Target, the transcription antitermination protein NusB from Mycoplasma: METSSSAIWKRRVSVVQVIYSELITDQDFSKIDLSDQRDNWIDFENKIFDNYLNNKHKYISLVESYLKSNWSLERLNTLCASILLEAISEFYVFKTPVKVLITESVKTAKNYCDENEYRIVNRVLEDFLKNEAVNT

Starting design, a 92-residue minibinder: DFEEILEELEKAFEEILEIFEEELENDDDDDDDDDDDAEFAIFLFFYGIFNIVGRFFDAIPQGGSHNSSEKWKELEKLLKQAAEKVNEILEQ

The two are predicted to dock like this:
């Protein structure tokens, strides 16, 4: 049983839920007191979410650059967008190994999204991580 | 069950919006009480959002992928409509 791995995955999902809530409400969560929602968070979730908040516009632009040319983030399923934004932020904060990041993010998408949607998550992350290795 | 969650969401948001509208109607005068009441209503709104989103994530069954996508779209529509109404009320 992978209790440690499953616990980490659930922590990623917790961050995805908060990002999803911000995107769907079109609010700025850097201006809202989230202490109650973050009560059970440890350094892992806090750093990923704080980094996302500090780089939200940049990461949205990155995701859009890997979508079809006539697509914006709003045309992408909001949950898929949230999974991608968590993954990108986690990559920059913790340098999570590429295989782990893709596997765990696609696992999240498979649990909550349709096949077309989780294939988009997989493709965007693969392209992002390949290009970031080249551009660094 | 998704339908029960959606009914609770609609009921909770109507209650929050009624509180919001009552606070704003009483706040036609420009005093500091307006800011405290608006902040509390916003807190209740997001507390409700997080509770419902968390319950949706916990309640999604394994399998039935077509049904799940449709229920997510219903949730998303309701949350966006509620957020837009709160924003409109705050701009008044």
């Amino acid at each position: 049983m992978e209790t440690s791995s499953s616990a980490i995955w659930k922590r990623r999902v917790s961050v995805v839920q908060v990002i999803y809530s911000e995107l769907i409400t079109d609010q700025d969560f850097s201006k809202i007191d989230l202490s109650d929602q973050r009560d059970n968070w440890i350094d892992f979730e806090n750093k990923i979410f704080d980094n996302y908040l500090n780089n939200k516009h940049k990461y949205i632009s990155l995701v859009e650059s890997y979508l079809k040319s006539n697509w914006s983030l709003e045309r992408l399923n909001t949950l898929c967008a949230s999974i991608l934004l968590e993954a990108i932020s986690e990559f920059y904060v913790f340098k999570t190994p590429v295989k782990v990041l893709i596997t765990e993010s696609v696992k999240t998408a498979k649990n909550y999204c349709d096949e077309n949607e989780y294939r988009i998550v997989n493709r965007v992350l693969e392209d992002f991580l390949k290009n970031e290795a080249v551009n660094t | 069950d998704f339908e029960e969650i959606l009914e609770e969401l609609e009921k909770a948001f109507e209650e929050i919006l009624e509180i919001f509208e009552e606070e704003l109607e009483n706040d036609d005068d420009d005093d500091d009480d307006d800011d405290d009441d608006a902040e509390f209503a916003i807190f209740l709104f997001f507390y409700g959002i997080f509770n419902i989103v968390g319950r949706f994530f916990d309640a999604i069954p394994q399998g039935g992928s077509h049904n799940s996508s449709e229920k997510w779209k219903e949730l998303e529509k309701l949350l966006k409509q509620a957020a837009e109404k709160v924003n409109e009320i705050l701009e008044q």

The site was a largely helical face of NusB. At one end, binder Phe46 and Phe50 lay against a target loop that included Gln27, Phe29, Ile32 and Leu34. In the middle, binder helices 2 and 3 met the target helix bearing Gln17, Tyr20, Ile24 and Thr25. At the other end, binder Phe57, Ile60 and Trp72 gathered around target Tyr112.

All structures and binding effects described here were predicted by computation, and none was measured. Each variant carried mutations in the binder and was compared with the reference, the best design up to that point.

## Variant 1: F57M

Binder Phe57, in helix 2, touched target Val13, Gln17, Leu79 and Tyr112. Methionine came out about level in the prediction and was not retained. It kept only target Gln17 and Tyr112, and binder Phe50 lost target Val18. New hydrogen bonds, from the binder's Phe50 backbone to target Gln17 and from binder Ser69 to target Glu117, may have offset the reduced packing.

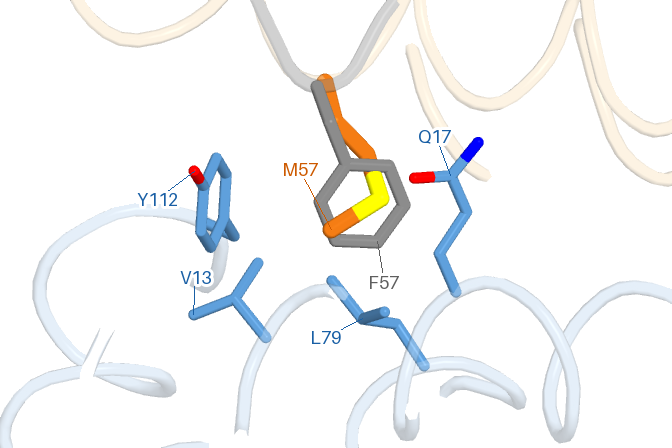
F57M with target Val13, Gln17, Leu79 and Tyr112; close-ups show the old side chain in gray, the new one in orange and target residues in blue. In every panel, a dashed line is a polar contact in that particular model; the text counts only contacts that most of the models share.

## Variant 2: V86Y

Binder Val86, in helix 3, had no consistent contact with the target. The tyrosine variant was superior by the score and became the reference. Tyr86 rested against target Gln27, which suggests that the longer side chain spanned a gap that valine could not.

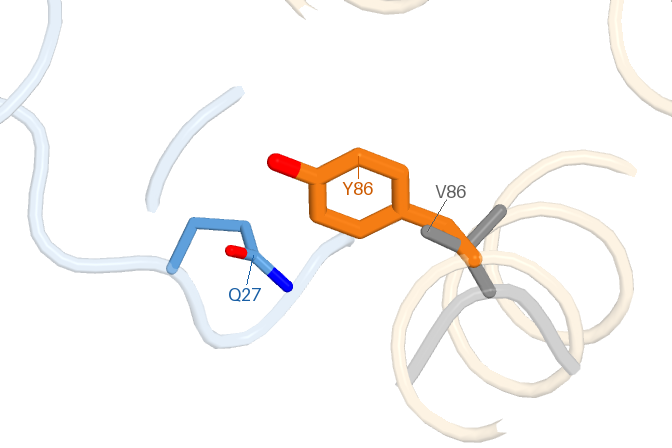
V86Y with target Gln27.

## Variant 3: V53A+Y86F

Binder Val53, in helix 2, lay against target Gln17 and Tyr20, while binder Tyr86 met target Gln27. This pair came out far behind in the prediction and was dropped. The binder could not be placed reliably, so no new contacts could be read. Alanine may have left a hollow in the middle of the interface, but its effect was not separated from the loss of the tyrosine hydroxyl.

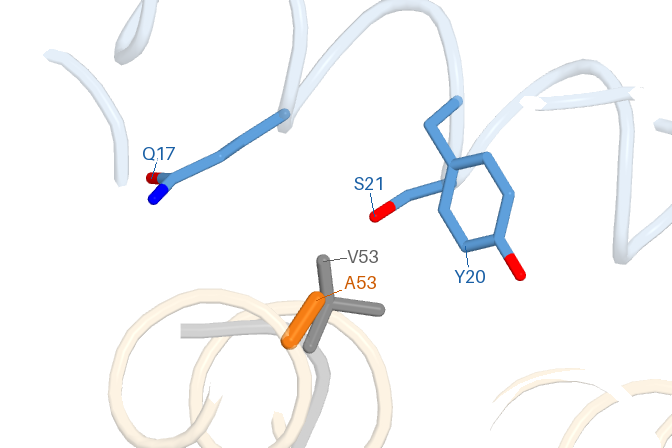
V53A with target Gln17, Tyr20 and Ser21.

## Variant 4: G54Y+E76I

In the binder, Gly54 of helix 2 grazed target Gln17, and Glu76 of helix 3 leaned on target Tyr20 and Ile24. By the score the variant was far inferior, and the reference stood. No dependable binding arrangement emerged. A tyrosine ring may not have fitted where glycine had been, although the branched, nonpolar isoleucine could also have been responsible.

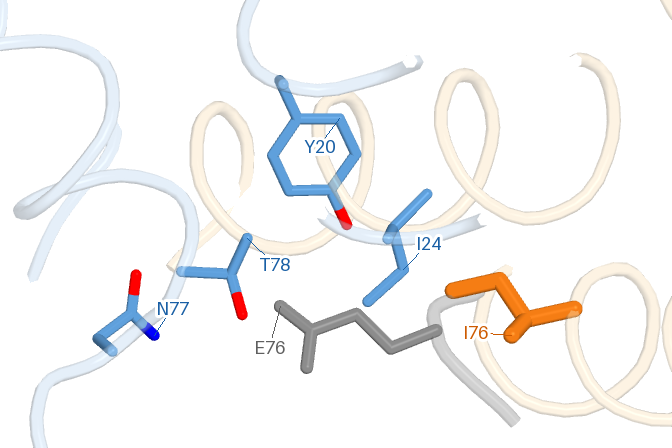
E76I, with the variant laid onto the earlier design's pose, beside target Tyr20, Ile24, Asn77 and Thr78.

## Variant 5: N87D

Binder Asn87, in helix 3, formed a hydrogen bond with target Gln27. Aspartate left the score essentially unchanged and was not adopted. It also bonded to target Gln27, probably because either side chain can accept a hydrogen bond from a glutamine amide.

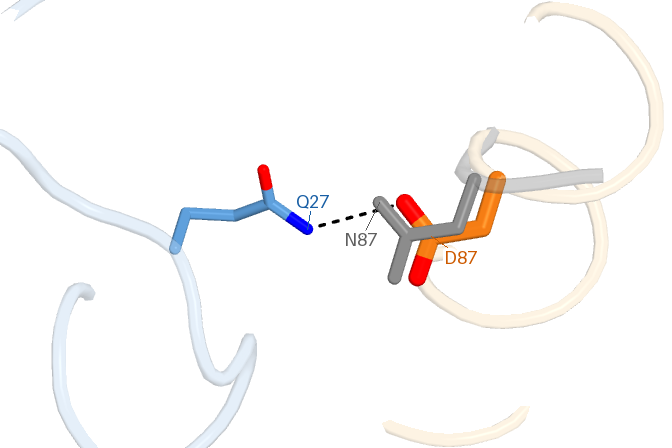
N87D with target Gln27.

## Variant 6: P61A+S65A

Binder Pro61, in helix 2, made only marginal contact with target Asn111, as did the binder's loop residue Ser65 with target Asp114. The double mutation came out ahead in the prediction and was carried forward. Both alanines settled against target Tyr112, and Ala65 also reached target Cys113, although binder Phe57 lost target Val13. Small methyl groups apparently suited this edge of the site, and removing proline may have helped the helix. Neither mutation was tried alone.

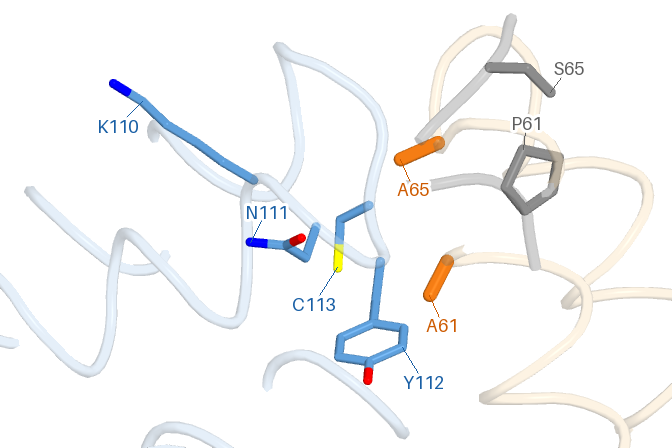
P61A+S65A with target Lys110, Asn111, Tyr112 and Cys113.

## Variant 7: E88A

Binder Glu88, in helix 3, had no regular partner on the target. The variant roughly tied with the reference, which stayed in place. Alanine found no partner either, consistent with a position outside the interface.

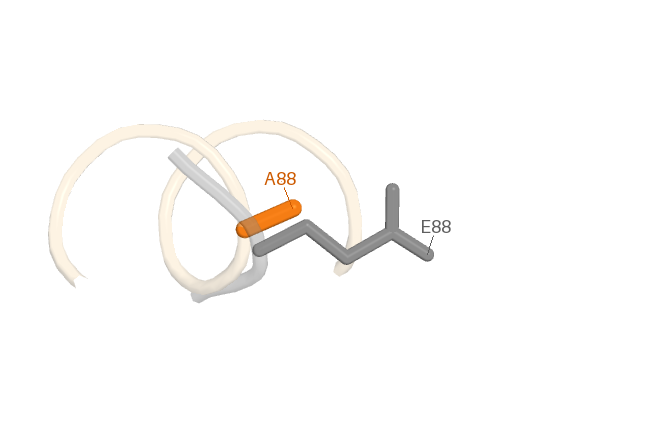
E88A, with no target residue near enough to draw.

## Variant 8: E70Q

Binder Glu70, also in helix 3, made no lasting contact with NusB. Glutamine came out neither ahead nor behind and was not kept. It too stayed off the target, so the negative charge here seemed to matter little to predicted binding.

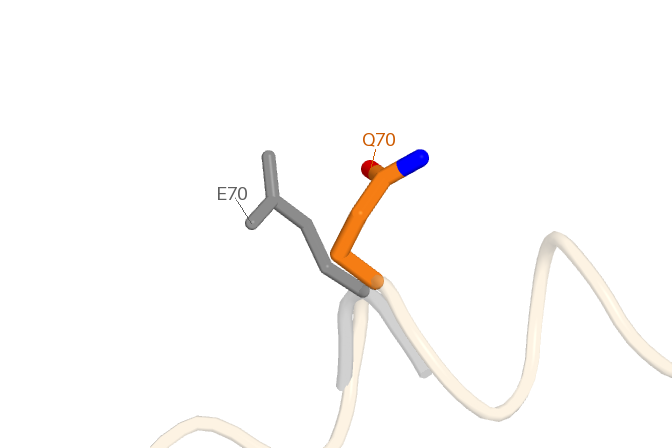
E70Q, with no target residue within drawing range.

## Variant 9: S69R

Binder Ser69, in helix 3, was linked to target Asp114 by a backbone hydrogen bond. Arginine was about equal by the score, leaving the reference unchanged. A salt bridge to target Glu117 replaced the earlier bond. Exposed charge pairs compete with water, which may be why the exchange brought no net gain.

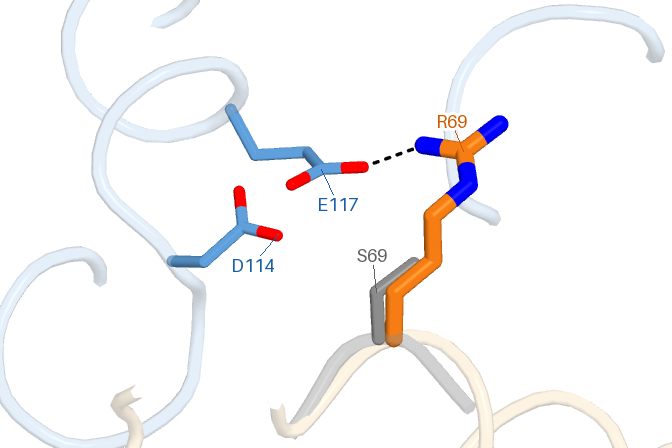
S69R with target Asp114 and Glu117.

## Variant 10: V53L+L75W

Binder Val53 touched target Gln17 and Tyr20, and binder Leu75 met the same tyrosine from helix 3. The prediction put the variant far behind, and it was discarded. Leu53 kept valine's partners, while Trp75 lay against target Tyr20 and hydrogen-bonded to it. Binder Glu76 gained a bond to that tyrosine too. However, binder Ile49 lost target Thr25, and binder Ala65 lost target Tyr112 and Cys113. Extra bulk in the middle may have loosened the fit on either side.

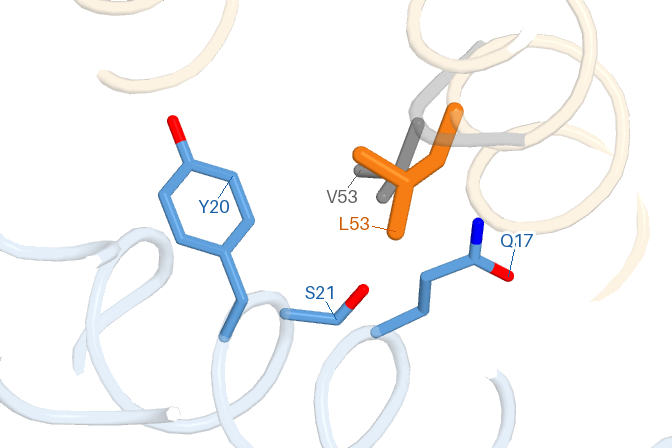
V53L with target Gln17, Tyr20 and Ser21.

## Variant 11: Y47G+F50I

On binder helix 2, Tyr47 brushed target Asp36, while Phe50 contacted target Val18, Ser21, Phe29, Leu34 and Gln37. Superior by the score, this variant became the new reference. Gly47 only skimmed target Gln37, and Ile50 kept just target Val18 and Gln37. Binder Ile49 lost target Thr25, but binder Ile42 and Phe43 gained target Ile32 and Asp33, respectively. The smaller residues may have let this part of the helix settle onto the target loop. The gain could be assigned only to the pair.

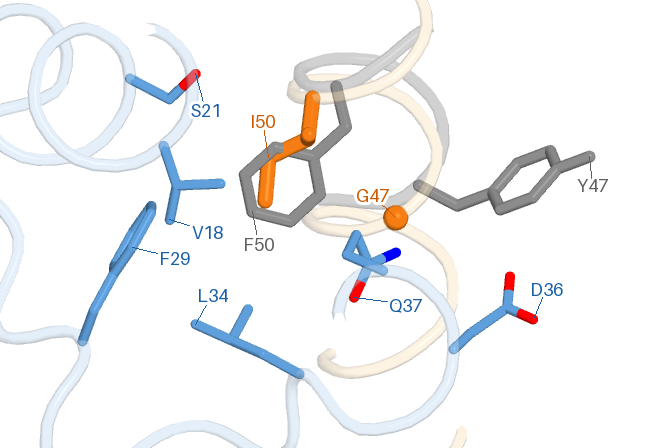
Y47G+F50I with target Val18, Ser21, Phe29, Leu34, Asp36 and Gln37.

## Variant 12: W72T

Binder Trp72, in helix 3, nestled among target Tyr20, Leu79 and Tyr112 and hydrogen-bonded to the backbone of that last residue. Threonine was far inferior by the score and was rejected. It scarcely reached target Tyr20. Binder Leu75 lost that tyrosine, and binder Ala65 lost target Tyr112 and Cys113, though binder Glu76 gained packing and a hydrogen bond with target Tyr20. The large indole ring probably both filled this space and steadied its neighbours.

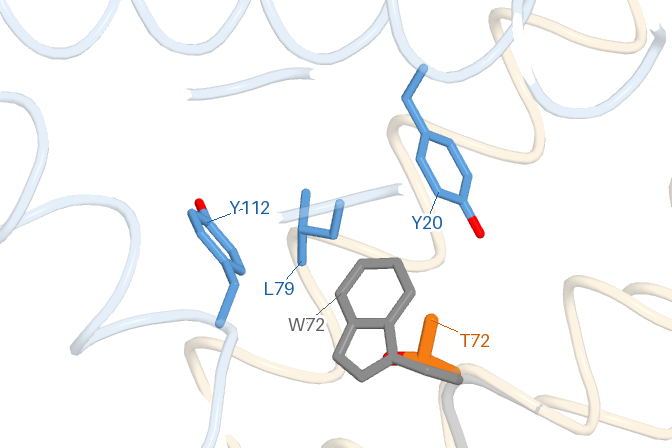
W72T with target Tyr20, Leu79 and Tyr112.

## Variant 13: I49V+L79I

Binder Ile49, in helix 2, lightly contacted target Ser21 and Thr25, and the binder's own Leu79, in helix 3, rested on target Ile24. The pair came out behind in the prediction and was not retained. Ile79 still met target Ile24. Binder Val49 and Phe46 now lay against target Thr25, and binder Ile50 reached target Phe29, but binder Tyr86 lost target Gln27. That loss may have outweighed the new contacts.

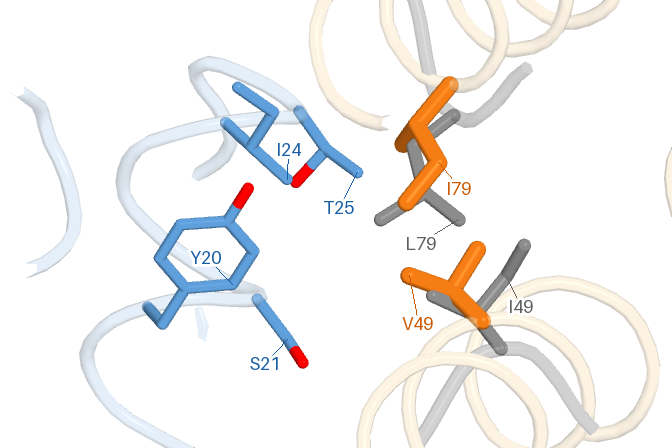
I49V+L79I with target Tyr20, Ser21, Ile24 and Thr25.

## Variant 14: I42T+W72T

Binder Ile42, in helix 2, touched target Ile32, while binder Trp72 engaged target Tyr20, Leu79 and Tyr112. The variant fell far behind the reference and was dropped. Thr42 preserved the contact with target Ile32, but Thr72 only grazed target Tyr20 and Tyr112. Binder Ala65 lost target Cys113 and binder Leu75 lost target Tyr20, while binder Phe46 gained target Thr25. W72T had caused a large setback alone, so it could account for this one, leaving the effect of I42T uncertain.

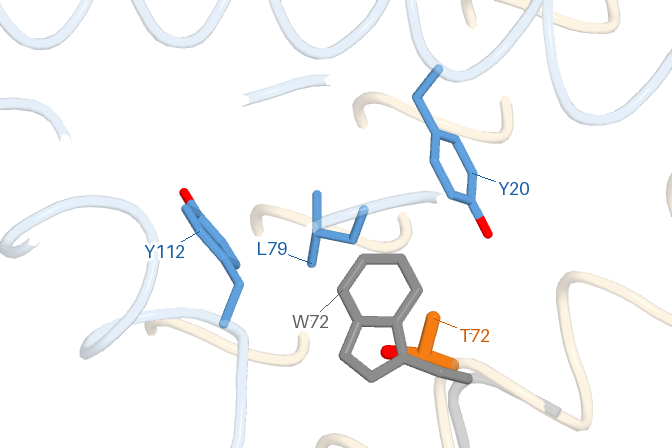
W72T with target Tyr20, Leu79 and Tyr112.

## Variant 15: G54I+S69R

Binder Gly54 had a faint contact with target Gln17, and in this reference binder Ser69 only brushed target Asp114. The combination was inferior by the score and was set aside. Ile54 lay against target Gln17, while Arg69 made only glancing contact with target Asp114 and Glu117. Binder Ile50 gained target Phe29, but binder Ile42 lost target Ile32. Target Tyr112 lost both its packing with binder Trp72 and its backbone hydrogen bond with binder Ser68. One or both larger residues may have shifted the binder.

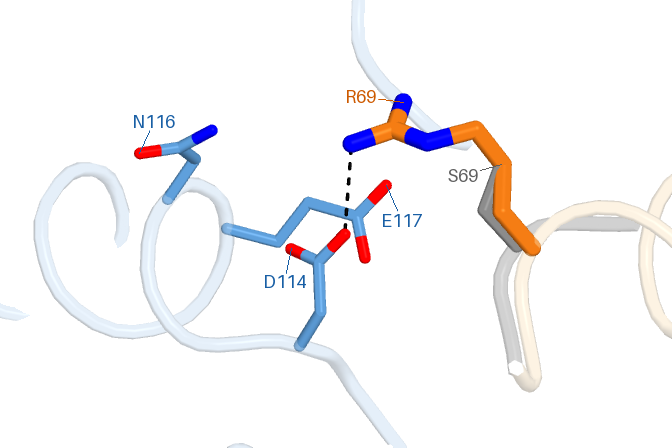
S69R with target Asp114, Asn116 and Glu117.

## Variant 16: S69R

Binder Ser69, in slight contact with target Asp114, was changed alone, on a reference that had acquired Y47G+F50I since variant 9. Arginine came out behind in the prediction and was not adopted. It formed salt bridges with target Asp114 and Glu117, yet binder Ile42 lost target Ile32, and binder Trp72 no longer lay against target Tyr112. The charge pairs seemed unable to repay the lost packing. A mutation that had been neutral in one background was costly in another.

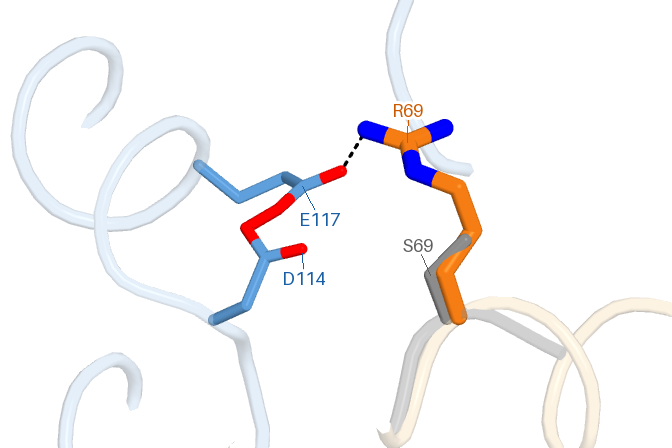
S69R with target Asp114 and Glu117.

## Variant 17: V53S+I60L

Along binder helix 2, Val53 met target Gln17 and Tyr20, and Ile60 met target Tyr112. The score marked this variant as far inferior, so the reference held. Leu60 kept its partner, but Ser53 traded valine's packing for a hydrogen bond to target Ser21. Binder Phe57 lost target Val16 and gained target Tyr20, binder Ile42 lost target Ile32, and the binder's Ile50 backbone bonded to target Gln17. A small polar residue in the packed centre was the likelier cause, though it was not tested alone.

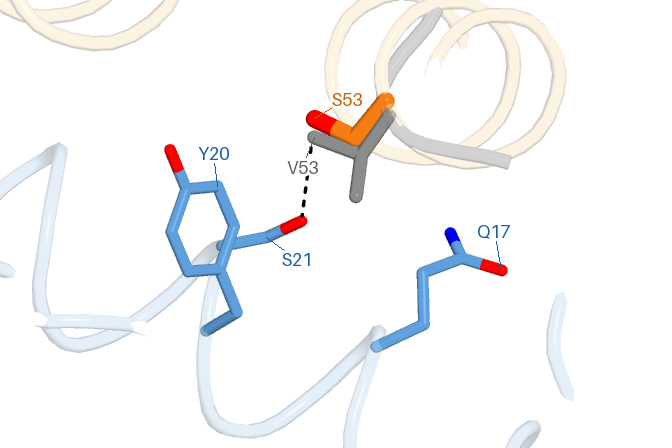
V53S with target Gln17, Tyr20 and Ser21.

## Variant 18: F46H+Y86K

Binder Phe46, in helix 2, sat against target Gln27, Phe29 and Ile32, and binder Tyr86 touched the same glutamine. In the prediction the pair came out behind, and it was not carried forward. His46 kept phenylalanine's partners. Lys86 hydrogen-bonded to target Gln27, while binder Asn87 lost its own bond there. Histidine may have been too polar for this mostly hydrophobic patch, or the rearrangement around the glutamine may have been unfavorable.

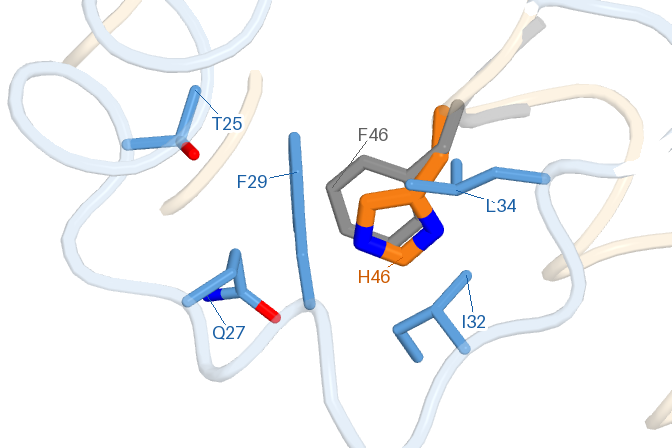
F46H with target Thr25, Gln27, Phe29, Ile32 and Leu34.

## Variant 19: F46A

Binder Phe46, in contact with target Gln27, Phe29 and Ile32, was mutated alone. Alanine proved far inferior by the score and was rejected. It still touched target Phe29 and Ile32, but no longer Gln27. Binder Ile49 gained target Ser21 and Thr25, and binder Ile50 gained target Phe29. Meanwhile, binder Asn87 lost its bond to target Gln27, and binder Phe43 and Trp72 lost their packing with target Asp33 and Tyr112, respectively. These widespread changes suggest that the ring helped position the whole binder.

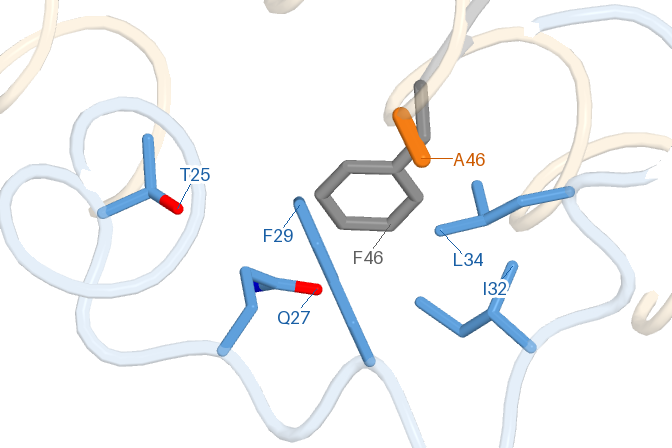
F46A with target Thr25, Gln27, Phe29, Ile32 and Leu34.

## The final design

The best design overall was variant 11, which carried V86Y, P61A+S65A and Y47G+F50I. It came out far ahead of the starting design, and its interface was predicted with confidence.

Final sequence: DFEEILEELEKAFEEILEIFEEELENDDDDDDDDDDDAEFAIFLFFGGIINIVGRFFDAIAQGGAHNSSEKWKELEKLLKQAAEKYNEILEQ

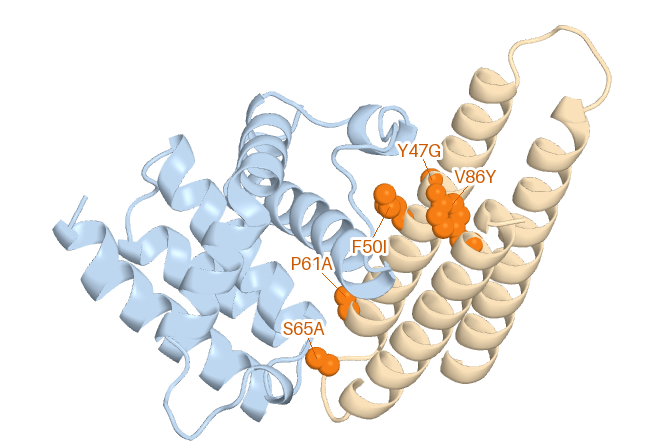
The whole final complex, with the target in pale blue, the binder in pale orange and the side chains that differ from the start as orange spheres.

## What this target wants from a binder

The predictions favored an aromatic anchor at each end of the site. Binder Phe46 covered the target loop at Gln27, Phe29 and Ile32. Binder Trp72 fitted among target Tyr20, Leu79 and Tyr112, with a hydrogen bond to the target backbone. Replacing either ring with a small side chain was enough for a large setback. Binder Phe57 was more forgiving and tolerated methionine.

Between the anchors, the predictions favored a compact hydrophobic residue, valine, at binder position 53, facing target Gln17 and Tyr20. Variants with alanine, leucine or serine there all fell far behind, although each carried a second mutation. With the same caveat, glycine was preferred to larger residues at binder position 54.

The predicted gains came from tyrosine at binder position 86 against target Gln27, alanines at binder positions 61 and 65 against target Tyr112, and the smaller binder pair Gly47 and Ile50, which accompanied new contacts with the target loop.

The predictions argued against shrinking the anchors, crowding the area around target Gln17 and Tyr20, or accepting new polar bonds at the expense of packing. Arginine at binder position 69 never improved the score, even when it formed salt bridges, and removing the charge at binder position 70 or 88, away from the interface, made no appreciable difference.